The target is a nucleotidyltransferase domain-containing protein from an unclassified Bacterioplanoides.

Target sequence: MQLPEPLLQQVSTYLQQQGVLAAWLYGSFAQGTANQQSDIVLALLLPESSNSWQQLPEFDSALSDLNQRTVNSISIIEAPTPLAYEAIEGKRLFGEGQAMLIEQRVWSKWEDFKYWSQQE

Starting binder: MKRRLKRIIKDFLETIEYFLKKFVGKFRFERKKSGGKNPKEIFKKLLKRFLHELFHFFKNFFKRLQ

Co-folded model of the target and the binder:
Amino acid sequence: MQLPEPLLQQVSTYLQQQGVLAAWLYGSFAQGTANQQSDIVLALLLPESSNSWQQLPEFDSALSDLNQRTVNSISIIEAPTPLAYEAIEGKRLFGEGQAMLIEQRVWSKWEDFKYWSQQE
Amino acid sequence: MKRRLKRIIKDFLETIEYFLKKFVGKFRFERKKSGGKNPKEIFKKLLKRFLHELFHFFKNFFKRLQ
């Protein structure tokens, strides 16, 4: 099951209006394995001045109402590397160059660790 | 070799801590939104969601370590 493109556009528009710099859709909807009970799972790049612990629940609530489905979000820069890596493997919704820099940083941390553990 | 294992364990524990902090933030938001009503129901709902997130993370994390 995939999300309709108009809905993805509405999600992206809402997040951009809130000042979110980049977003990734990950989990079952990004993998094509979602069903009627699946959560929409997002990773968000917030401005450095943001308080994610206060803002993310508000975004989750508003987006859940919009989608009539549970939405769960994380902060991509505050999430530990394993969680951030899972997120960047998903679908980038917006953010362009800022998203690319985050993806490169996360990928590098994950691949460096993976290669060395296999060789040792 | 041991430093890589310590990093894996550290990242794992930090991810659990992140989910716990997220749980607390959602609990505070939902209590404020409900005007303090039904804290037991809010807690149960969010705890179930927290455990689901942990299970999903463990499954995907070990899959990606291969």

All structures and binding changes here are computed predictions, not measurements.

The first mutant combines p.Arg4Gln, p.Tyr18Phe, p.Lys22Arg and p.Phe57Met. In the binder's first helix, Arg4 touches target Phe113, Lys22 hydrogen-bonds to the target's Ser73 backbone, and Tyr18 nestles among target Trp53, Ile74, Glu78, Ala79, Pro80 and Leu83, bonding to the Ser75 backbone. Second-helix Phe57 covers target Pro82 and Leu83. Predicted binding is essentially unchanged, so the start remains the running best. Phe18, lacking a hydroxyl, loses the hydrogen bond, while Arg22 and Met57 preserve their predecessors' contacts.

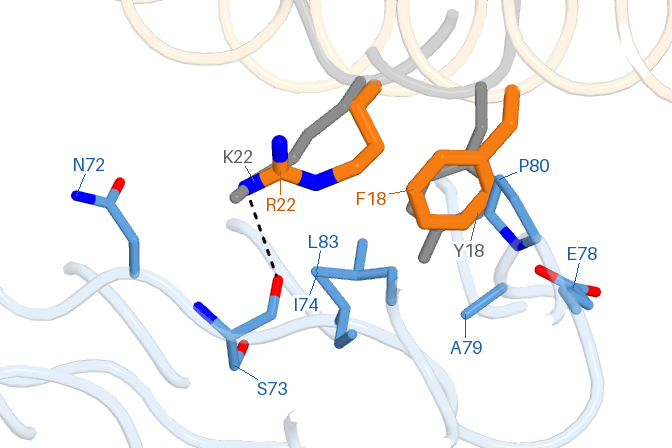
Binder p.Tyr18Phe and p.Lys22Arg near target Ser73, Ile74 and Pro80, with old side chains gray, new ones orange and target residues blue. The close-ups each come from a single predicted structure, whose polar contacts are dashed; only those that persist from model to model count as bonds in the text.

Next come p.Glu14Asp, against target Pro80, and p.Gly25Ala, which replaces a residue only grazing target Trp53 and Pro57. Predicted binding is stronger, and both are kept. Asp14 retains its contact and Ala25 rests on the tryptophan. The added methyl may fill a gap and steady the helix, though neither mutation is tested alone.

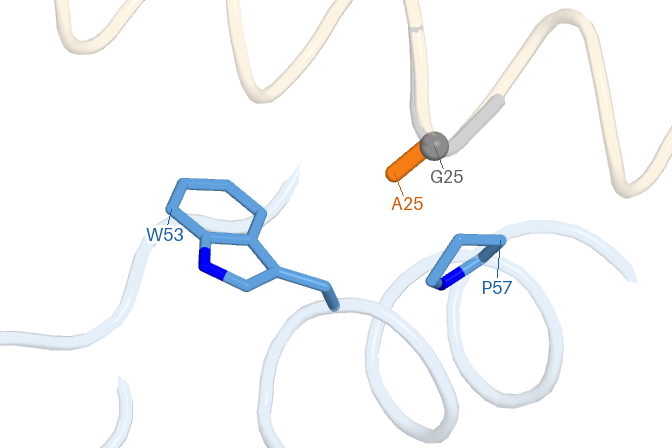
Binder p.Gly25Ala beside target Trp53 and Pro57.

Mutation p.Ala25Val enlarges that contact with target Trp53, while p.Arg49His alters a second-helix residue skimming target Asp39, Thr70 and Asn72. The pair is dropped, as predicted binding is weaker. Val25 adds target Pro57 and His49 bonds to Asp39, so contacts do not explain the loss; valine's poorer fit to helices might contribute.

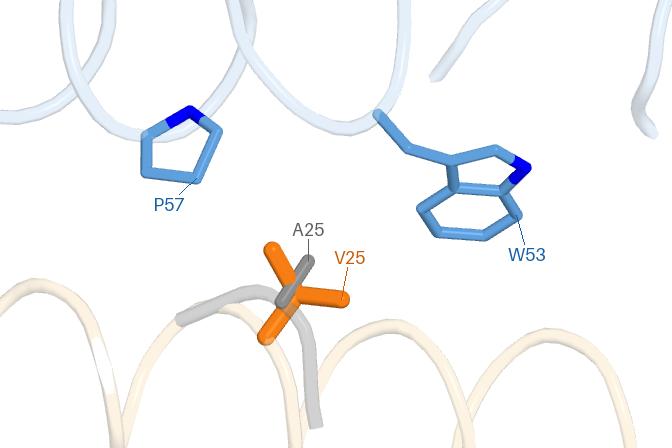
Binder p.Ala25Val beside target Trp53 and Pro57.

With p.Asp11Leu, p.Lys22Ser and p.Lys26Tyr, the binder replaces a contact with target Pro82, the bond to target Ser73, and Lys26's salt bridge to target Asp60 and hydrogen bond to Asn72. Predicted binding weakens, leaving the running best in place. Leu11 reaches target Phe113 and Tyr26 hydrogen-bonds to Asp60, but the original polar links vanish and several first-helix contacts slip, possibly outweighing the gains.

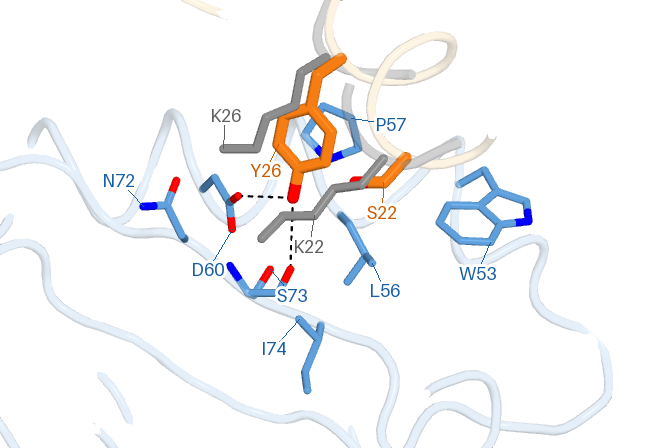
Binder p.Lys26Tyr and p.Lys22Ser near target Asp60, Asn72 and Ser73.

The following mutant carries p.Arg3Lys, p.Arg7Gln, p.Lys21Arg and p.Leu65Val, whose original residues touch target Trp116, Phe113, Trp53 and Phe113, respectively. Predicted binding holds level, and none is retained. Gln7 lets go of the target while the others keep their partners, suggesting that its contact is dispensable.

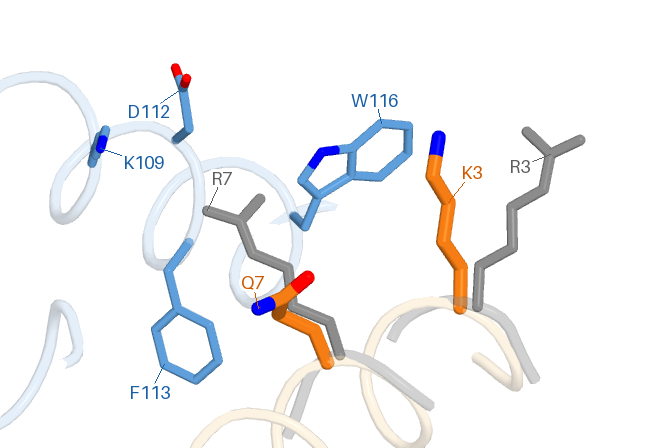
Binder p.Arg7Gln and p.Arg3Lys near target Phe113 and Trp116.

Mutations p.Lys22Phe, p.Ala25Met and p.Phe57Glu affect the bond to target Ser73, the contact with target Trp53 and the cover over target Pro82 and Leu83. Predicted binding is similar, and the running best stands. Phe22 lies on target Leu56 and Pro57, and Met25 adds target Gln54. This packing may offset placing Glu57 near the like charge of target Glu86.

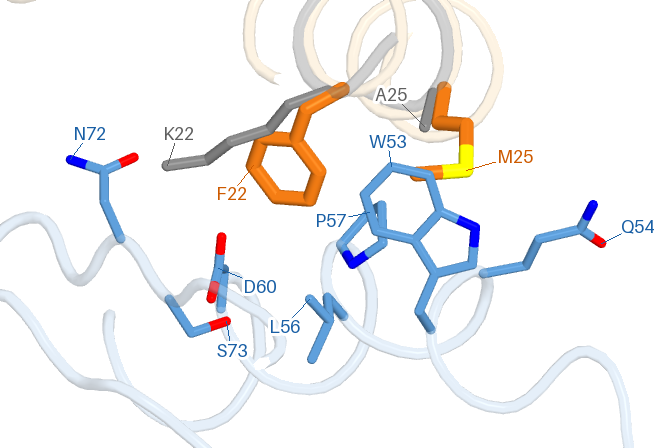
Binder p.Lys22Phe and p.Ala25Met near target Trp53, Leu56 and Pro57.

Another mutant joins p.Arg3Asn and p.Arg4Tyr, where the arginines meet target Trp116 and, for Arg4, Ser117 and Glu120, with p.Tyr18Trp in the tyrosine's niche and p.Glu53Leu at the edge of target Asn72. Weaker predicted binding rules it out. Asn3 detaches, and Trp18 loses target Glu78, Leu83 and the Ser75 bond. The larger ring may fit poorly, although it is not isolated here.

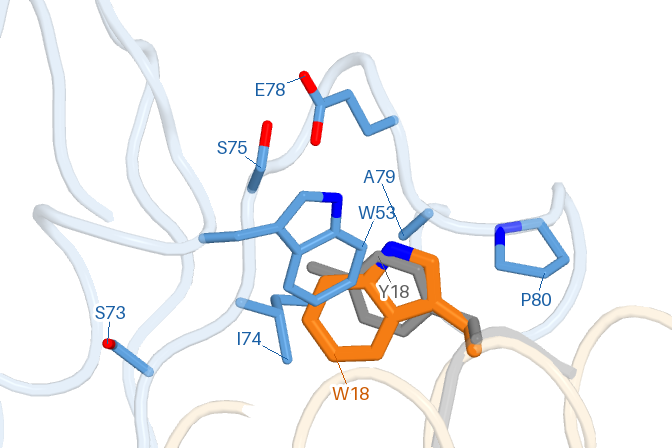
Binder p.Tyr18Trp among target Trp53, Ile74, Ser75 and Pro80.

Next, p.Phe29Tyr alters a ring lying on target Pro57, Glu58 and Ser61. It comes with p.Arg49Ser and p.Glu53Gln, both replacing marginal neighbors of target Asn72, and p.Leu65Val at target Phe113. Predicted binding strengthens, and all four enter the running best. Tyr29 and Val65 keep their partners, Ser49 hydrogen-bonds to target Asp39 and Asn72, and Gln53 settles against Asn72. Binder Lys22 also gains a salt bridge to target Asp60. Neutral polar groups plausibly suit this exposed patch.

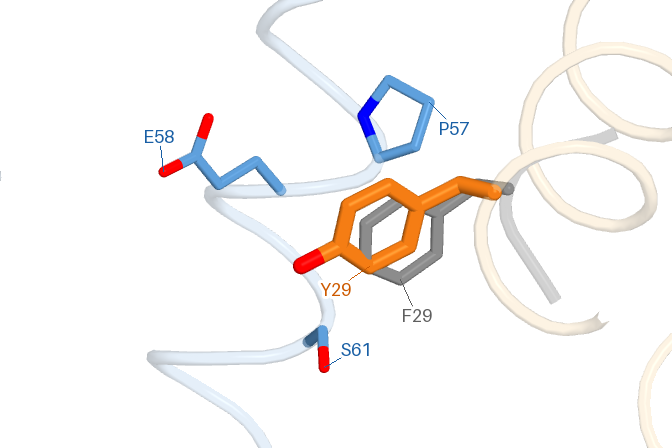
Binder p.Phe29Tyr over target Pro57, Glu58 and Ser61.

Mutation p.Ala25Lys lengthens the residue on target Trp53, and p.Tyr29Phe restores the original ring over target Pro57. With predicted binding about the same, neither stays. Both keep their contacts, suggesting that the Tyr29 hydroxyl contributes little.

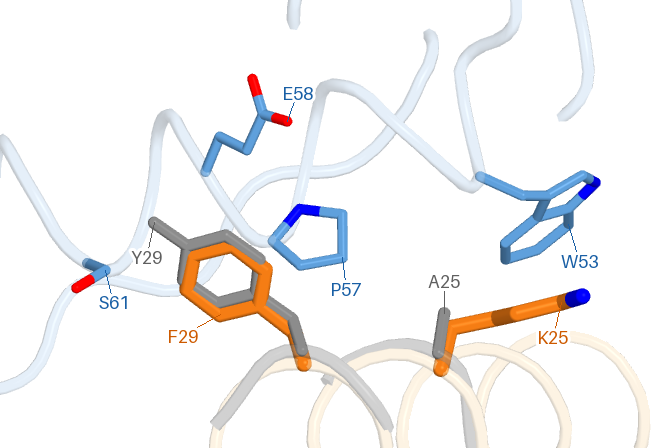
Binder p.Tyr29Phe and p.Ala25Lys near target Trp53, Pro57 and Ser61.

Mutations p.Arg3Tyr, p.Arg4Asn and p.Gln53Leu replace contacts with target Glu120, Ser117 and Asn72, respectively, while p.Lys22Thr removes a lysine now spanning target Trp53, Leu56, Asp60 and Ser73. Predicted binding is weaker, and the mutant is discarded. Of those four partners Thr22 keeps only Trp53, which binder Ala25 loses. Shortening residue 22 is an uncertain explanation, since other replacements also forfeit its polar links without a predicted cost.

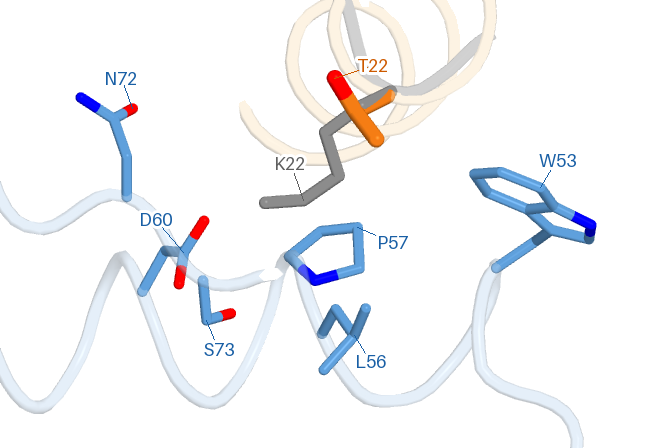
Binder p.Lys22Thr near target Trp53, Asp60 and Ser73.

The next combination is p.Thr15Met, on the fringe of target Pro80 and Leu83, p.Tyr18His in the adjoining niche, and p.Tyr29Lys over target Pro57. Predicted binding is far weaker, and nothing is carried forward. No reliable bound arrangement emerges, so new contacts cannot be read. Replacing both tyrosines may remove two anchors at once, though Met15 could share the blame.

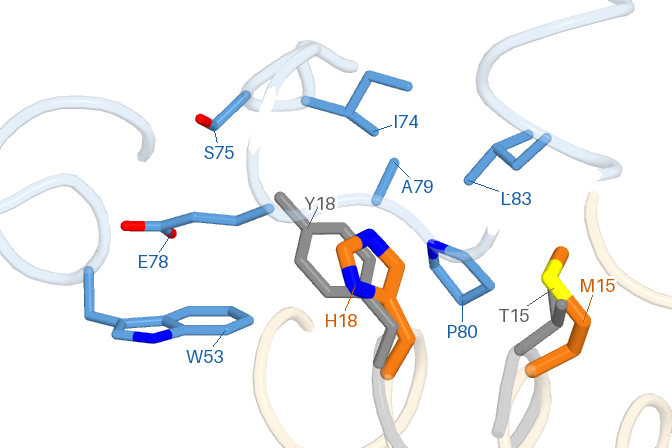
Binder p.Tyr18His and p.Thr15Met near target Ile74, Pro80 and Leu83.

Mutations p.Lys22Gly and p.Lys26Gln remove both lysines paired with target Asp60, alongside p.Arg7Gln at target Phe113 and Trp116 and p.Phe61Tyr at target Pro82. Predicted binding hardly moves, and the running best is unchanged. Gly22 nearly loses touch, Gln26 bonds to the target's Pro57 backbone, and Tyr61 keeps its partner. The salt bridges appear replaceable, perhaps because water competes for exposed charges.

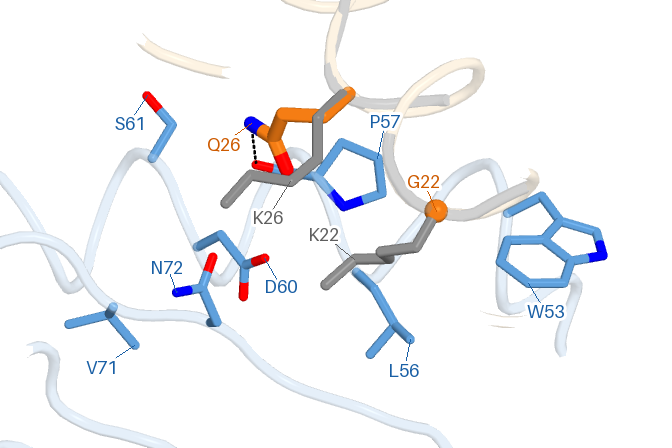
Binder p.Lys26Gln and p.Lys22Gly near target Pro57 and Asp60.

Mutation p.Thr15Val revisits the faint contact with target Pro80 and Leu83, joined by p.His52Arg and p.Phe58Lys at second-helix positions with no stable partner. Stronger predicted binding makes this the running best. Val15 packs against both residues, Arg52 forms a salt bridge with target Asp39, and Lys58 remains free. Swapping a hydroxyl for a methyl likely suits the nonpolar patch without adding bulk.

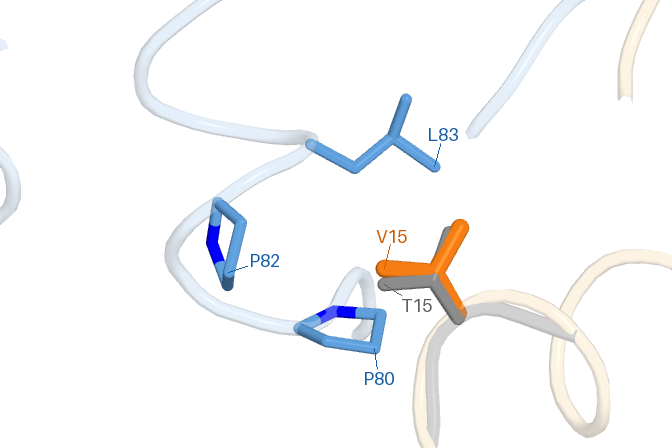
Binder p.Thr15Val beside target Pro80 and Leu83.

Two leucines follow: p.Phe19Leu at target Leu83 and p.Lys21Leu at target Trp53. Predicted binding is comparable, and neither is adopted. Leu19 only brushes its partner while Leu21 keeps its own, suggesting that the tryptophan mainly needs a hydrocarbon surface.

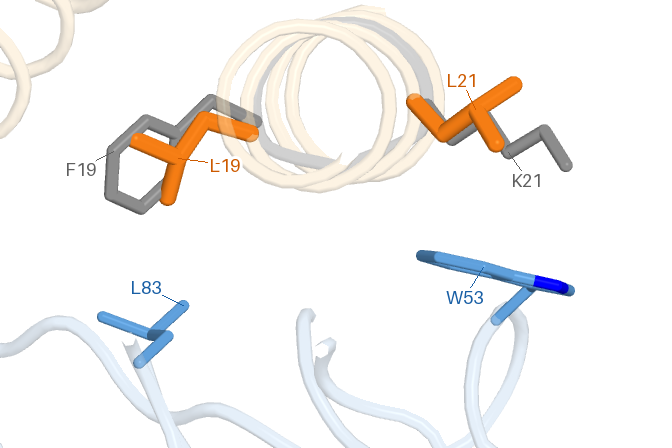
Binder p.Lys21Leu and p.Phe19Leu beside target Trp53 and Leu83.

Mutation p.Tyr18Arg puts a charge in the tyrosine's niche. It accompanies p.Arg3Asp at target Trp116, p.Gln53His at target Asn72, and p.Arg64Gln at target Tyr85, Glu86 and Trp110. Predicted binding comes out weaker, so these are set aside. Arg18 pairs with target Glu78 but abandons Ile74, Ser75, Ala79 and Leu83, while Asp3 detaches and Gln64 loses Glu86. A salt bridge seems a poor substitute for the ring's packing.

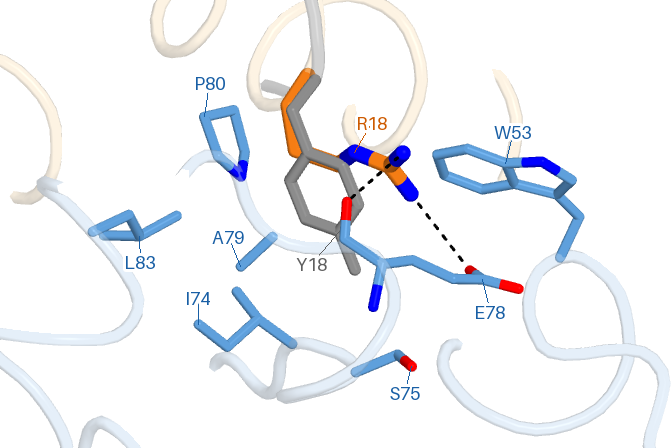
Binder p.Tyr18Arg near target Trp53, Glu78 and Pro80.

Mutations p.Lys22Arg and p.Arg52Ser replace the residues forming salt bridges with target Asp60 and Asp39. The running best stays, with no clear change in predicted binding. Arg22 touches only target Leu56, and Ser52 has no lasting partner. This hints that the earlier gain owes more to Val15 or Lys58 than to Arg52.

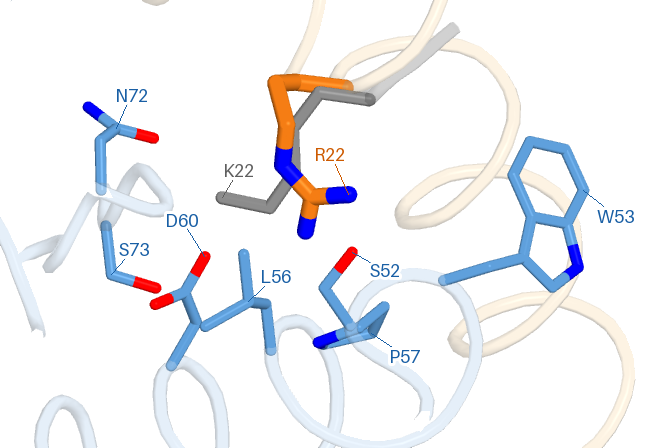
Binder p.Lys22Arg near target Leu56, Asp60 and Ser73.

Mutation p.Tyr29Glu replaces the ring on target Pro57, Glu58 and Ser61, while p.Ile8Met and p.Glu30Val alter glancing contacts with target Phe113 and Ser61. Predicted binding is weaker, and all are rejected. Met8 packs against Phe113 and Val30 makes no stable contact. Glu29 retains only Pro57 and sits near Glu58, so lost packing and charge repulsion are likely causes.

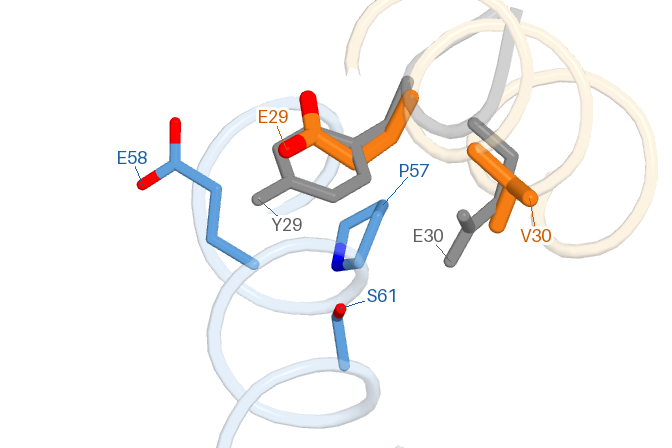
Binder p.Tyr29Glu and p.Glu30Val near target Pro57, Glu58 and Ser61.

The best design overall carries p.Glu14Asp, p.Thr15Val, p.Gly25Ala, p.Phe29Tyr, p.Arg49Ser, p.His52Arg, p.Glu53Gln, p.Phe58Lys and p.Leu65Val. Its predicted binding is far stronger than the start's, with a confidently modelled interface.

Final binder: MKRRLKRIIKDFLDVIEYFLKKFVAKFRYERKKSGGKNPKEIFKKLLKSFLRQLFHFKKNFFKRVQ

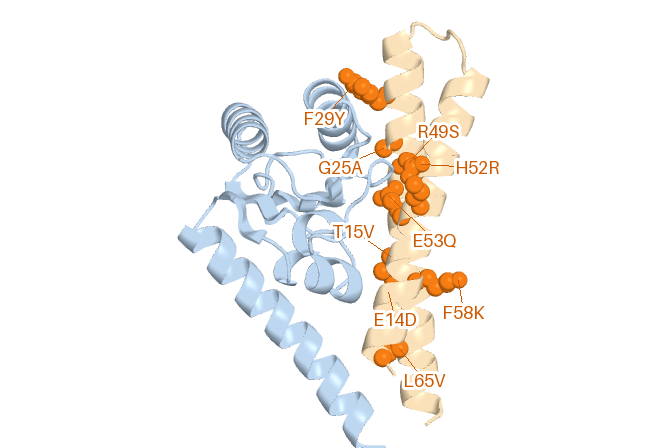
The final complex, with the target pale blue, the binder pale orange and side chains differing from the start as orange spheres.

The predictions favor a first helix anchored by two aromatic rings: tyrosine, or perhaps phenylalanine, at binder position 18 among target Trp53, Ile74 and Pro80, and either ring at 29 over target Pro57. They also favor valine at 15 against target Pro80 and Leu83, alanine or a longer unbranched residue at 25 on target Trp53, and neutral polar residues at 49 and 53 near target Asn72. Salt bridges to target Asp39 and Asp60 look optional. Substitutions to avoid, each seen only alongside others, are tryptophan, histidine or arginine at 18, a charge at 29, valine at 25 and leucine at 53.